Client: The target is a carrier domain-containing protein from Bacteroidota: MENFLEQMAEIMEVDSVKKEDAIQSFEAWDSLATLSIIALADEEYGVSLVNQEIIDSNTIEGLYNLIQSKK

The starting antibody Fv is: VH: EVQLVESGAEVKKPGASVKVSCKASGYLSIRDFIHWVRQAPGQRLEWMGWILLFLPGPKYSQKFQDRVTITRDTSASTAYMELSSLRSEDTAIYYCARMDLRVKKSGSSLFTTALDYWGQGTLVTVSS VL: QSALTQPASVSGSPGQSITISCTGTSSDIGRYNYVSWFQQHPGKAPKLMLYDVSKRASGVSSRFSGSKSGNTASLTISGLQAEDEADYYCSSRTKGFRYVFGGGTKLTVL

Here is the predicted structure of the unmutated complex.
């Protein structure tokens, strides 16, 4: 989890994120952020994500839980 | 391997527009960015913007955002750069270049980014 | 910032080492580890030599190395050869996943 929060902070171009933060609330949320999350899940966690799954996870923690559930 | 093939040289009058194409072939992925970079004779490289080839975009340089439009045709694996209201100082070679977005396994930054494949360049000459 | 600052020219003799500097700000080189270096021979497209500050592109000689300190990135070429004579450009990421290039450096091998 802690490592994931640091990775998401870099993707969103902020100093830190909280697990409760809404994914779509970030200024950097766009197709680049989506691509970065898909790339991260695939290469770091071995998990395939699609855009709608990312949106549906709502929060940073929701996204992490989705990734862990697909392992 | 990736190959980028650009459209042929163009001669335009001031005030016109030009649209350069960049067809990508070979091993491509959803993570492929096409950047547009220009170089006037004897001048430095200037970044104009990028587009994701298979996802919505683009992103533009502050200098060019009012005159440049970058688009794509996903089914043709082709990106386009259109520059409007041409002036003589827009005479340049216009390059497309591919960036492959990869996650680093270690290091101080999350991603590896490399403009590793370049098109041959398209000369656009603006003269009256 | 519209450009990174590079020396206009550098020169060296065959077998020597040279270093080309690329100076930006705390908003680009000082903030991001996304510095690239490109070699360009006359009439040719740029060729990627280094990316991510110090990583060599595929097929690039180990004579080419890169580093950064603060707001300045450096390209070092050791064991200079005649074919190294070219223009060299640096680039850096800026905020919003944008990019900026340096003004270029002409390397002459004497």
């Amino acid at each position: 989890m802690e490592n994931f929060l640091e990775q998401m902070a870099e993707i969103m171009e902020v100093d830190s994120v909280k697990k409760e933060d809404a994914i779509q609330s970030f200024e950097a949320w766009d197709s680049l952020a989506t691509l970065s999350i898909i790339a991260l899940a695939d290469e770091e966690y071995g998990v395939s994500l699609v855009n709608q799954e990312i949106i549906d996870s709502n929060t940073i923690e929701g996204l992490y839980n989705l990734i862990q559930s697909k392992k | 391997e990736v190959q980028l093939v650009e459209s042929g040289a163009e001669v335009k009058k001031p005030g016109a527009s030009v649209k350069v194409s960049c067809k990508a072939s070979g091993y491509l992925s959803i993570r492929d960015f096409i950047h547009w970079v220009r170089q006037a004779p004897g001048q430095r490289l200037e970044w104009m913007g990028w587009i994701l080839l298979f996802l919505p975009g683009p992103k533009y340089s502050q200098k060019f955002q009012d005159r440049v439009t970058i688009t794509r045709d996903t089914s043709a694996s082709t990106a386009y750069m259109e520059l409007s209201s041409l002036r003589s100082e827009d005479t340049a070679i216009y390059y497309c270049a591919r960036m492959d977005l990869r996650v680093k396994k270690s290091g101080s930054s999350l991603f590896t980014t490399a403009l590793d494949y370049w098109g041959q360049g398209t000369l656009v000459t603006v003269s009256s | 910032q519209s450009a990174l600052t590079q020396p206009a020219s550098v020169s060296g003799s065959p077998g020597q080492s040279i270093t080309i500097s690329c100076t930006g700000t705390s908003s680009d080189i000082g903030r991001y580890n996304y510095v690239s270096w490109f070699q360009q021979h006359p009439g040719k497209a740029p060729k990627l030599m280094l990316y991510d500050v110090s990583k060599r592109a595929s097929g690039v000689s180990s004579r080419f190395s890169g580093s950064k300190s603060g707001n300045t990135a450096s390209l070092t070429i050791s064991g200079l050869q005649a074919e190294d004579e070219a223009d060299y450009y640096c680039s850096s990421r800026t905020k919003g996943f944008r990019y900026v290039f340096g003004g270029g450096t002409k390397l002459t091998v004497l």

Consultant: Every structure and outcome here is computed by a predictive model, and none is measured.

Client: Numbering sequentially along the heavy chain (HC) and light chain (LC), what do HC L52->R and L101->D do?

Consultant: The mutant ranks worse. Both leucines rest against target L35, and HC L52 also meets target S31. No reliable pose emerges, but charges probably suit this hydrophobic spot poorly.

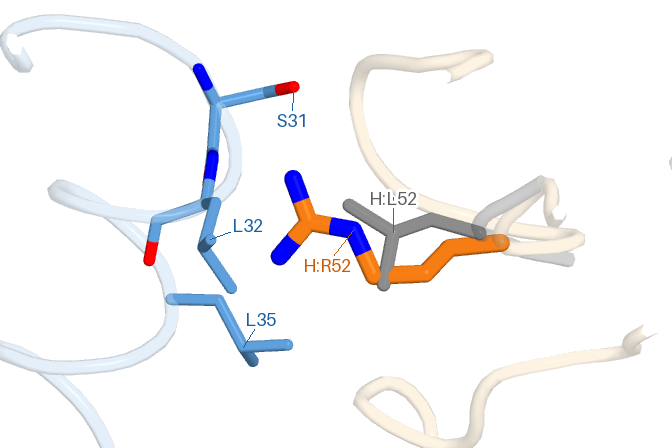
HC L52->R is overlaid on the parent pose near target S31, L32 and L35, with the old side chain gray, the new orange and the target blue. The close-ups each come from a single predicted structure, whose polar contacts are dashed; the text counts only contacts that most of the models share.

Client: What about HC A114->T with LC F97->K?

Consultant: Predicted binding is about the same, so neither replacement is kept. HC 114 makes no lasting contact either way. The lysine lies against target L32, as the phenylalanine does, and adds a salt bridge to target D30 and a hydrogen bond to the target A28 backbone, without evident benefit.

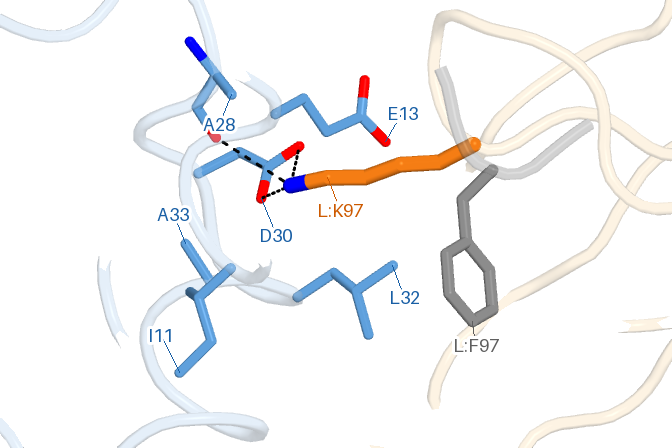
LC F97->K is shown with target A28, D30 and L32.

Client: And HC K59->L with LC F97->S?

Consultant: The ranking hardly moves, and the parent sequence stays. HC 59 loses its salt bridge to target D30, LC 97 trades packing against target L32 for a hydrogen bond to target E13, and HC V103 leaves target L40. Neither original side chain seems essential.

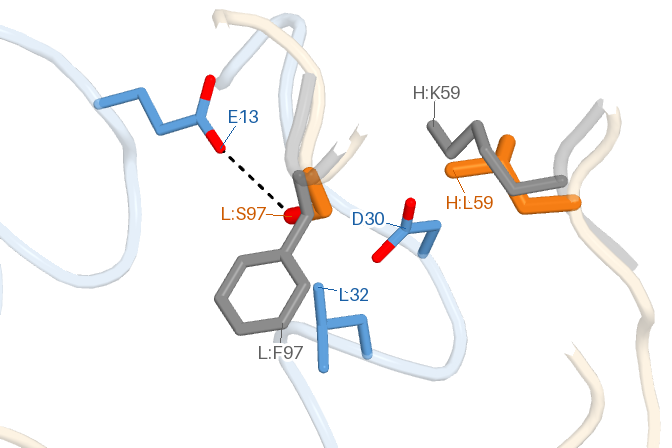
LC F97->S and HC K59->L appear with target E13, D30 and L32.

Client: How do HC L55->I, G57->A and F111->V fare with LC R93->S?

Consultant: The calculation disfavors them. In the parent, HC L55 meets target L35, HC G57 grazes target S31, HC F111 covers target I11 and S36, and LC R93 pairs with target E13. Losing the ring or the charge may matter, but the mutant's placement is too uncertain to tell.

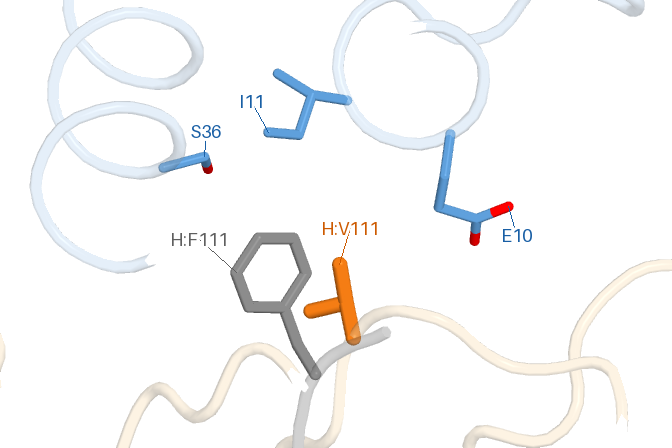
HC F111->V is shown beside target E10, I11 and S36.

Client: What happens with HC I30->T and R31->K?

Consultant: They rank level with the parent sequence and are set aside. HC 30 gives up a marginal touch on target L35. The lysine keeps the arginine's contacts with target L35 and A39 and its salt bridge to E43, losing the one to D42. A positive charge may be enough here.

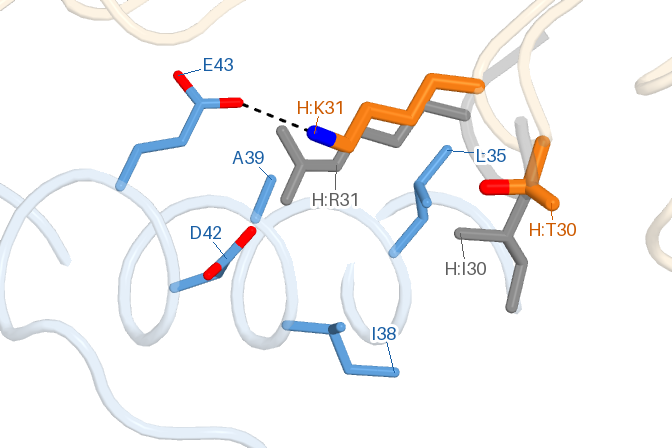
HC R31->K and I30->T appear with target L35, A39, D42 and E43.

Client: And HC F111->Y with LC G96->R?

Consultant: Predicted binding is stronger, and this becomes the parent sequence. The arginine retains the glycine's backbone hydrogen bond to target E13, lies along target E13, A28 and L32, and forms salt bridges with E13 and D30, while LC R93 loses its bridge to E13. The tyrosine stays against target S36 and hydrogen-bonds to it, but leaves target I11. A long cation plausibly suits this acidic loop, though either replacement could contribute.

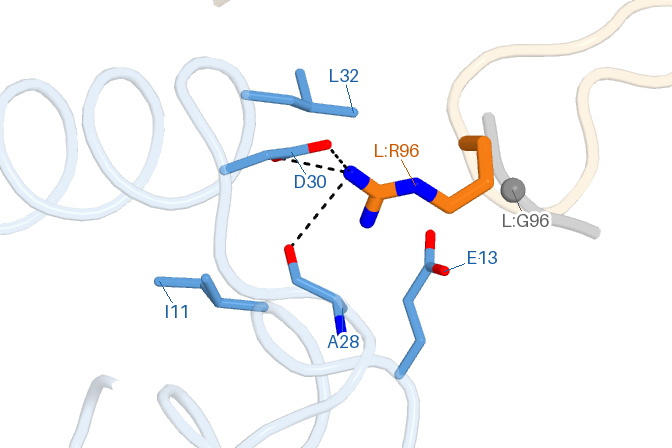
LC G96->R is shown with target E13, A28, D30 and L32.

Client: What of HC L101->F, S109->F and L110->Q with LC Y34->V?

Consultant: That is a large predicted loss. In the parent, HC L101 touches target L35, HC L110 lies across target Q7, E10 and I11, and target E10 is brushed by HC S109 and hydrogen-bonded by LC Y34. The fit against both helices may suffer, though there is no dependable pose to confirm it.

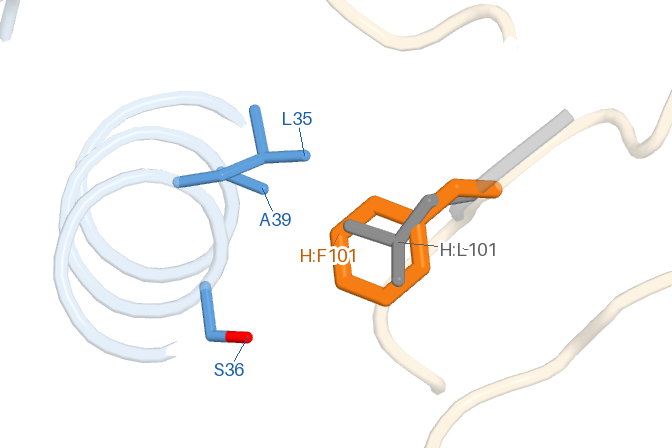
HC L101->F appears near target L35, S36 and A39.

Client: How about HC L101->M and R102->H with LC Y34->W and R96->S?

Consultant: This mutant ranks far worse. Its contacts are uncertain, but it removes the arginines that pair with target E43, E13 and D30, and alters the partners of target L35 and E10. Shedding positive charge against an acidic surface is one likely cost.

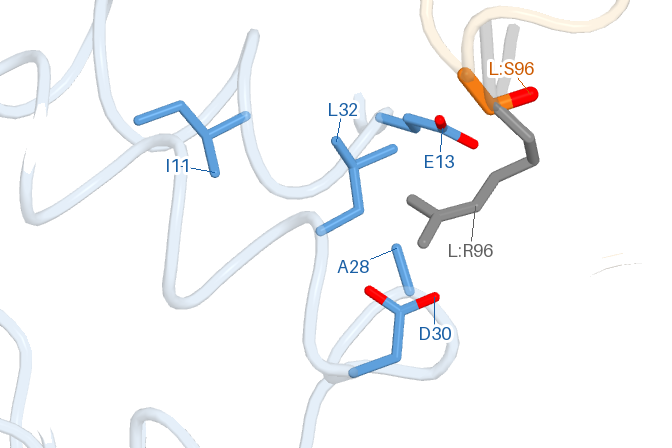
LC R96->S is shown with target E13, A28, D30 and L32.

Client: And HC R102->L with LC R96->I?

Consultant: Predicted binding is much weaker. The model cannot place this mutant confidently, but aliphatic side chains cannot reproduce the salt bridges from HC R102 to target E43 or from LC R96 to target E13 and D30.

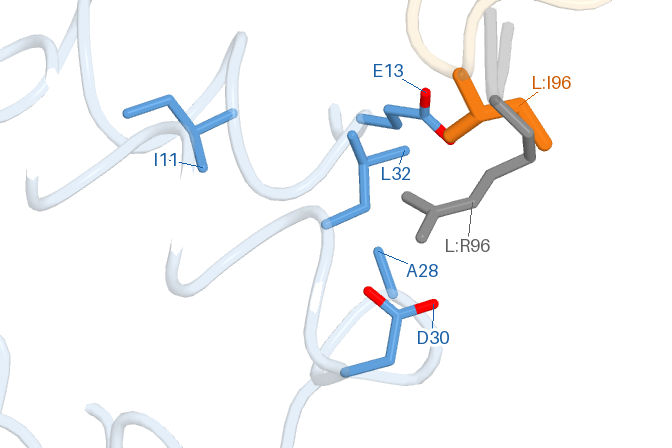
LC R96->I is overlaid on the parent pose near target E13, D30 and L32.

Client: What do HC K59->R and V103->L give?

Consultant: They are strongly disfavored by the calculation. HC K59 has no stable contact in this parent, whereas HC V103 sits against target A39 and L40, with a backbone hydrogen bond to target E43. Leucine might crowd that site, though without a trustworthy pose this is conjecture.

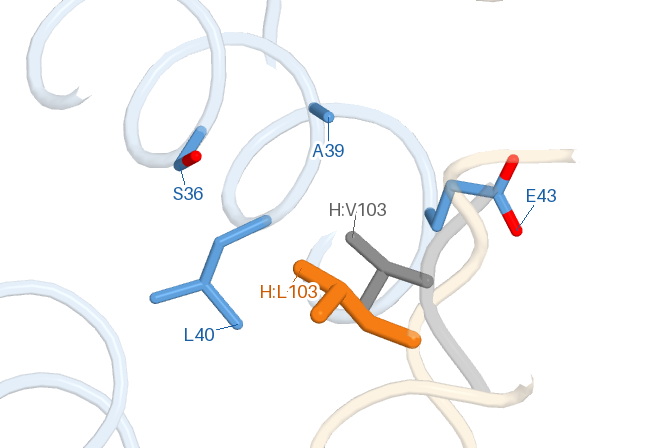
HC V103->L appears beside target S36, A39, L40 and E43.

Client: What about HC R31->Y with LC R96->W?

Consultant: The pair is predicted to destabilize the complex greatly. The parent's HC R31 bridges to target D42 and E43, and its LC R96 to target E13 and D30. The new contacts are unresolved, but aromatic bulk seems a poor substitute for charge.

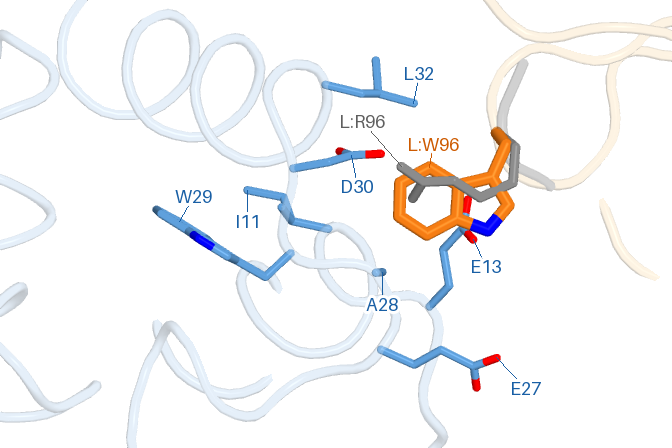
LC R96->W is overlaid on the parent pose near target E13, W29, D30 and L32.

Client: And LC R96->A with LC F97->S?

Consultant: The predicted loss is large. Alanine only skims target E13, giving up the arginine's salt bridges, while serine stays against target L32 and hydrogen-bonds to target D30. Among other shifts, LC Y32 gains a hydrogen bond to target E13 and HC R102 loses its bridge to target E43. Since LC F97->S is tolerated in an earlier mutant, the missing arginine is the likelier cause.

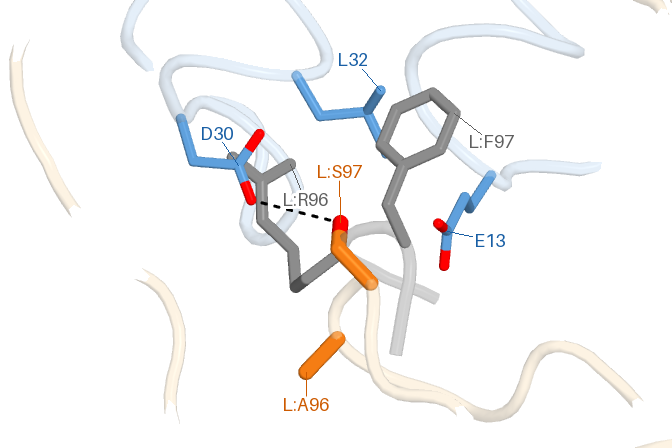
LC R96->A and F97->S appear with target E13, D30 and L32, the parent overlaid on the mutant's pose.

Client: How does HC R31->Q fare with LC R31->H?

Consultant: It ranks worse. Glutamine offers a hydrogen bond to target E43 in place of salt bridges to D42 and E43 and packing against A39. Histidine loses the LC bridge to target D15. HC K105 gains a backbone hydrogen bond to target E44, apparently too little to offset the lost charge pairs.

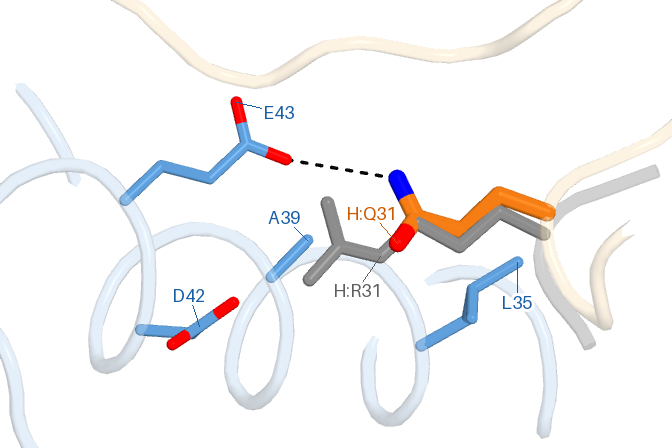
HC R31->Q is shown with target L35, A39, D42 and E43.

Client: What of HC S109->G with LC R96->N?

Consultant: Predicted binding is weaker. HC 109 just brushes target E10 in either form, while asparagine keeps only a faint touch on target E13. Being shorter and neutral, it probably cannot stand in for an arginine spanning target E13 and D30.

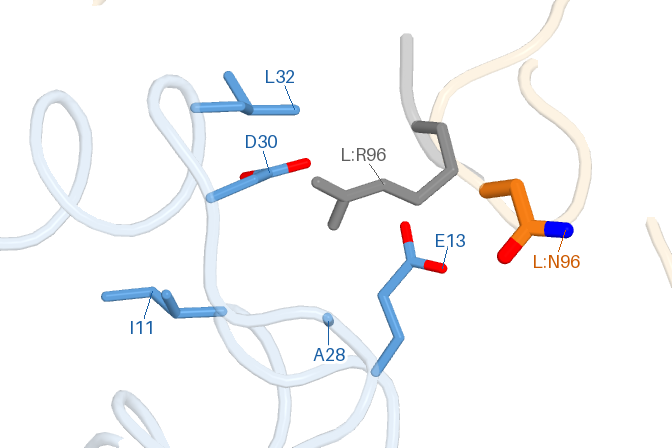
LC R96->N appears with target E13, A28, D30 and L32.

Client: And HC D100->R with HC K105->R?

Consultant: The calculation favors this mutant, which becomes the parent sequence. Where the lysine scarcely reaches target E43 and E44, HC R105 forms a salt bridge to target E10 and a backbone hydrogen bond to target E44. HC R31 also gains packing against target E43. HC 100 has no steady contact before or after, although its charge reversal may complement the acidic target from a distance.

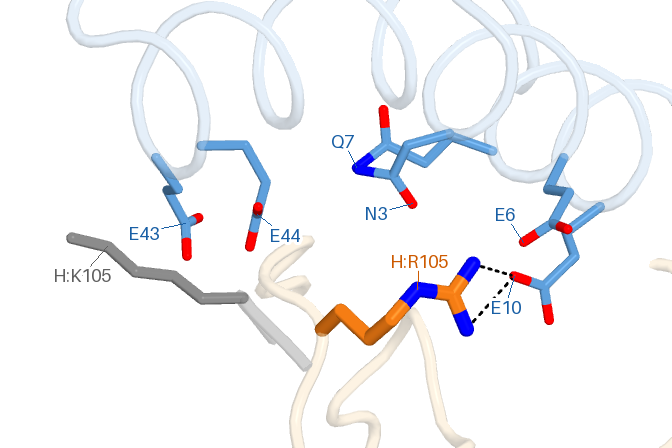
HC K105->R is shown with target Q7, E10, E43 and E44.

Client: What happens with HC L52->A and G57->L?

Consultant: They rank far worse. Shortening HC 52 removes its contact with target L35, while HC 57, previously clear of the target, now meets L32. The new hydrophobic contact may not repay the old, or the loop may miss glycine's flexibility.

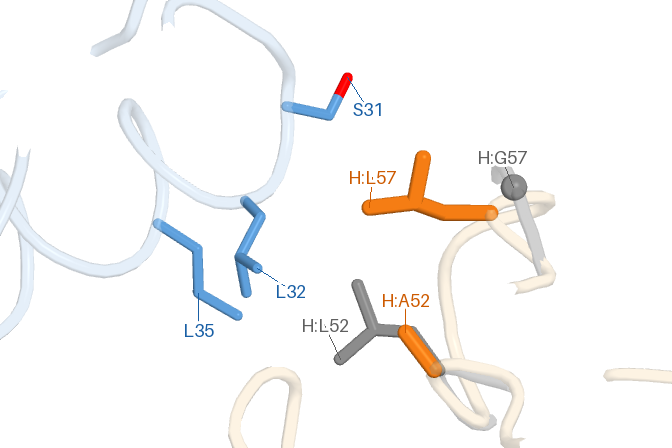
HC L52->A and G57->L appear near target S31, L32 and L35.

Client: And HC L52->A, L53->P and G57->L with LC Y99->M?

Consultant: That is a predicted gain, and all four replacements are kept. HC 52 again loses target L35, and none of the new side chains steadily touches the target. Instead, HC L55 gains packing against target S31 and L32, and HC P56 against target S31. The reversal from the previous mutant comes with HC L53->P and LC Y99->M. Proline may reshape the CDR-H2 loop, but its effect cannot be separated from the methionine's.

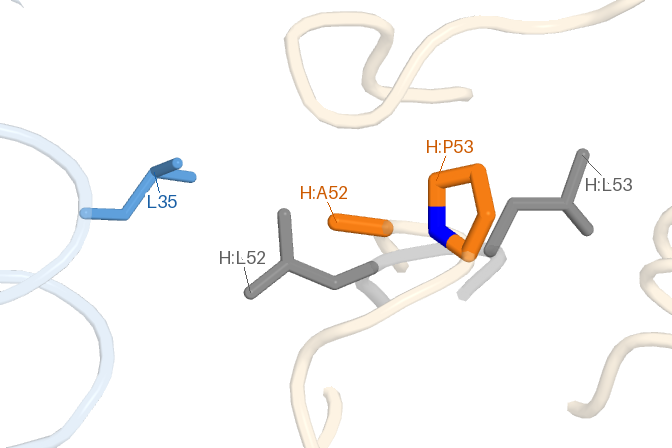
HC L52->A and L53->P are shown with target L35.

Client: Which design is best overall?

Consultant: That one, which carries HC L52->A, L53->P, G57->L, D100->R, K105->R and F111->Y, plus LC G96->R and Y99->M. It ranks far better than the start, with moderate confidence in its predicted interface. Its sequence is: VH: EVQLVESGAEVKKPGASVKVSCKASGYLSIRDFIHWVRQAPGQRLEWMGWIAPFLPLPKYSQKFQDRVTITRDTSASTAYMELSSLRSEDTAIYYCARMRLRVKRSGSSLYTTALDYWGQGTLVTVSS VL: QSALTQPASVSGSPGQSITISCTGTSSDIGRYNYVSWFQQHPGKAPKLMLYDVSKRASGVSSRFSGSKSGNTASLTISGLQAEDEADYYCSSRTKRFRMVFGGGTKLTVL

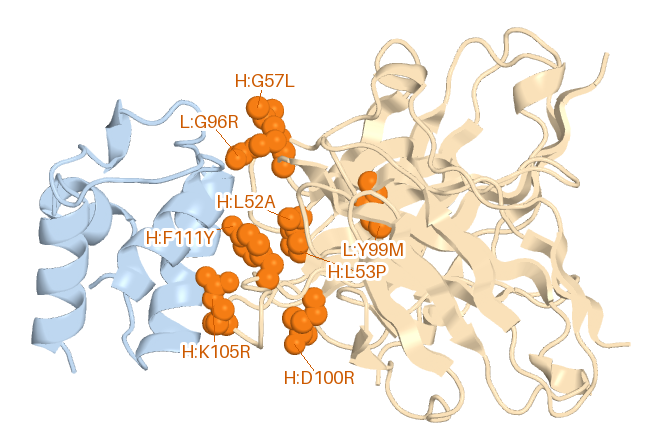
The final complex has the target pale blue, the binder pale orange and side chains that differ from the start as orange spheres.

Client: So what does this target want from a binder?

Consultant: The predictions favor a hydrophobic center ringed by positive charge. HC F33, W50, L55 and L101 and LC F97 cover the patch formed by target L32 and L35, although LC 97 tolerates polar residues in the starting background. A compact HC V103 fits target A39 and L40, HC L110 lies against target Q7 and E10, and an aromatic HC 111 meets target I11 and S36.

Around them, long cations are favored: LC R96 for target E13 and D30, HC R31 for target D42 and E43, LC R31 for target D15, and HC R105 for target E10, which LC Y34 also hydrogen-bonds. Lysine appears acceptable at HC 31.

The calculation disfavors every mutant that removes the arginine at LC 96, neutralizes HC 31, or alters HC L101 or V103, though each carries other replacements too. CDR-H2 changes are best judged in combination, since the same pair can rank far worse alone and better in company.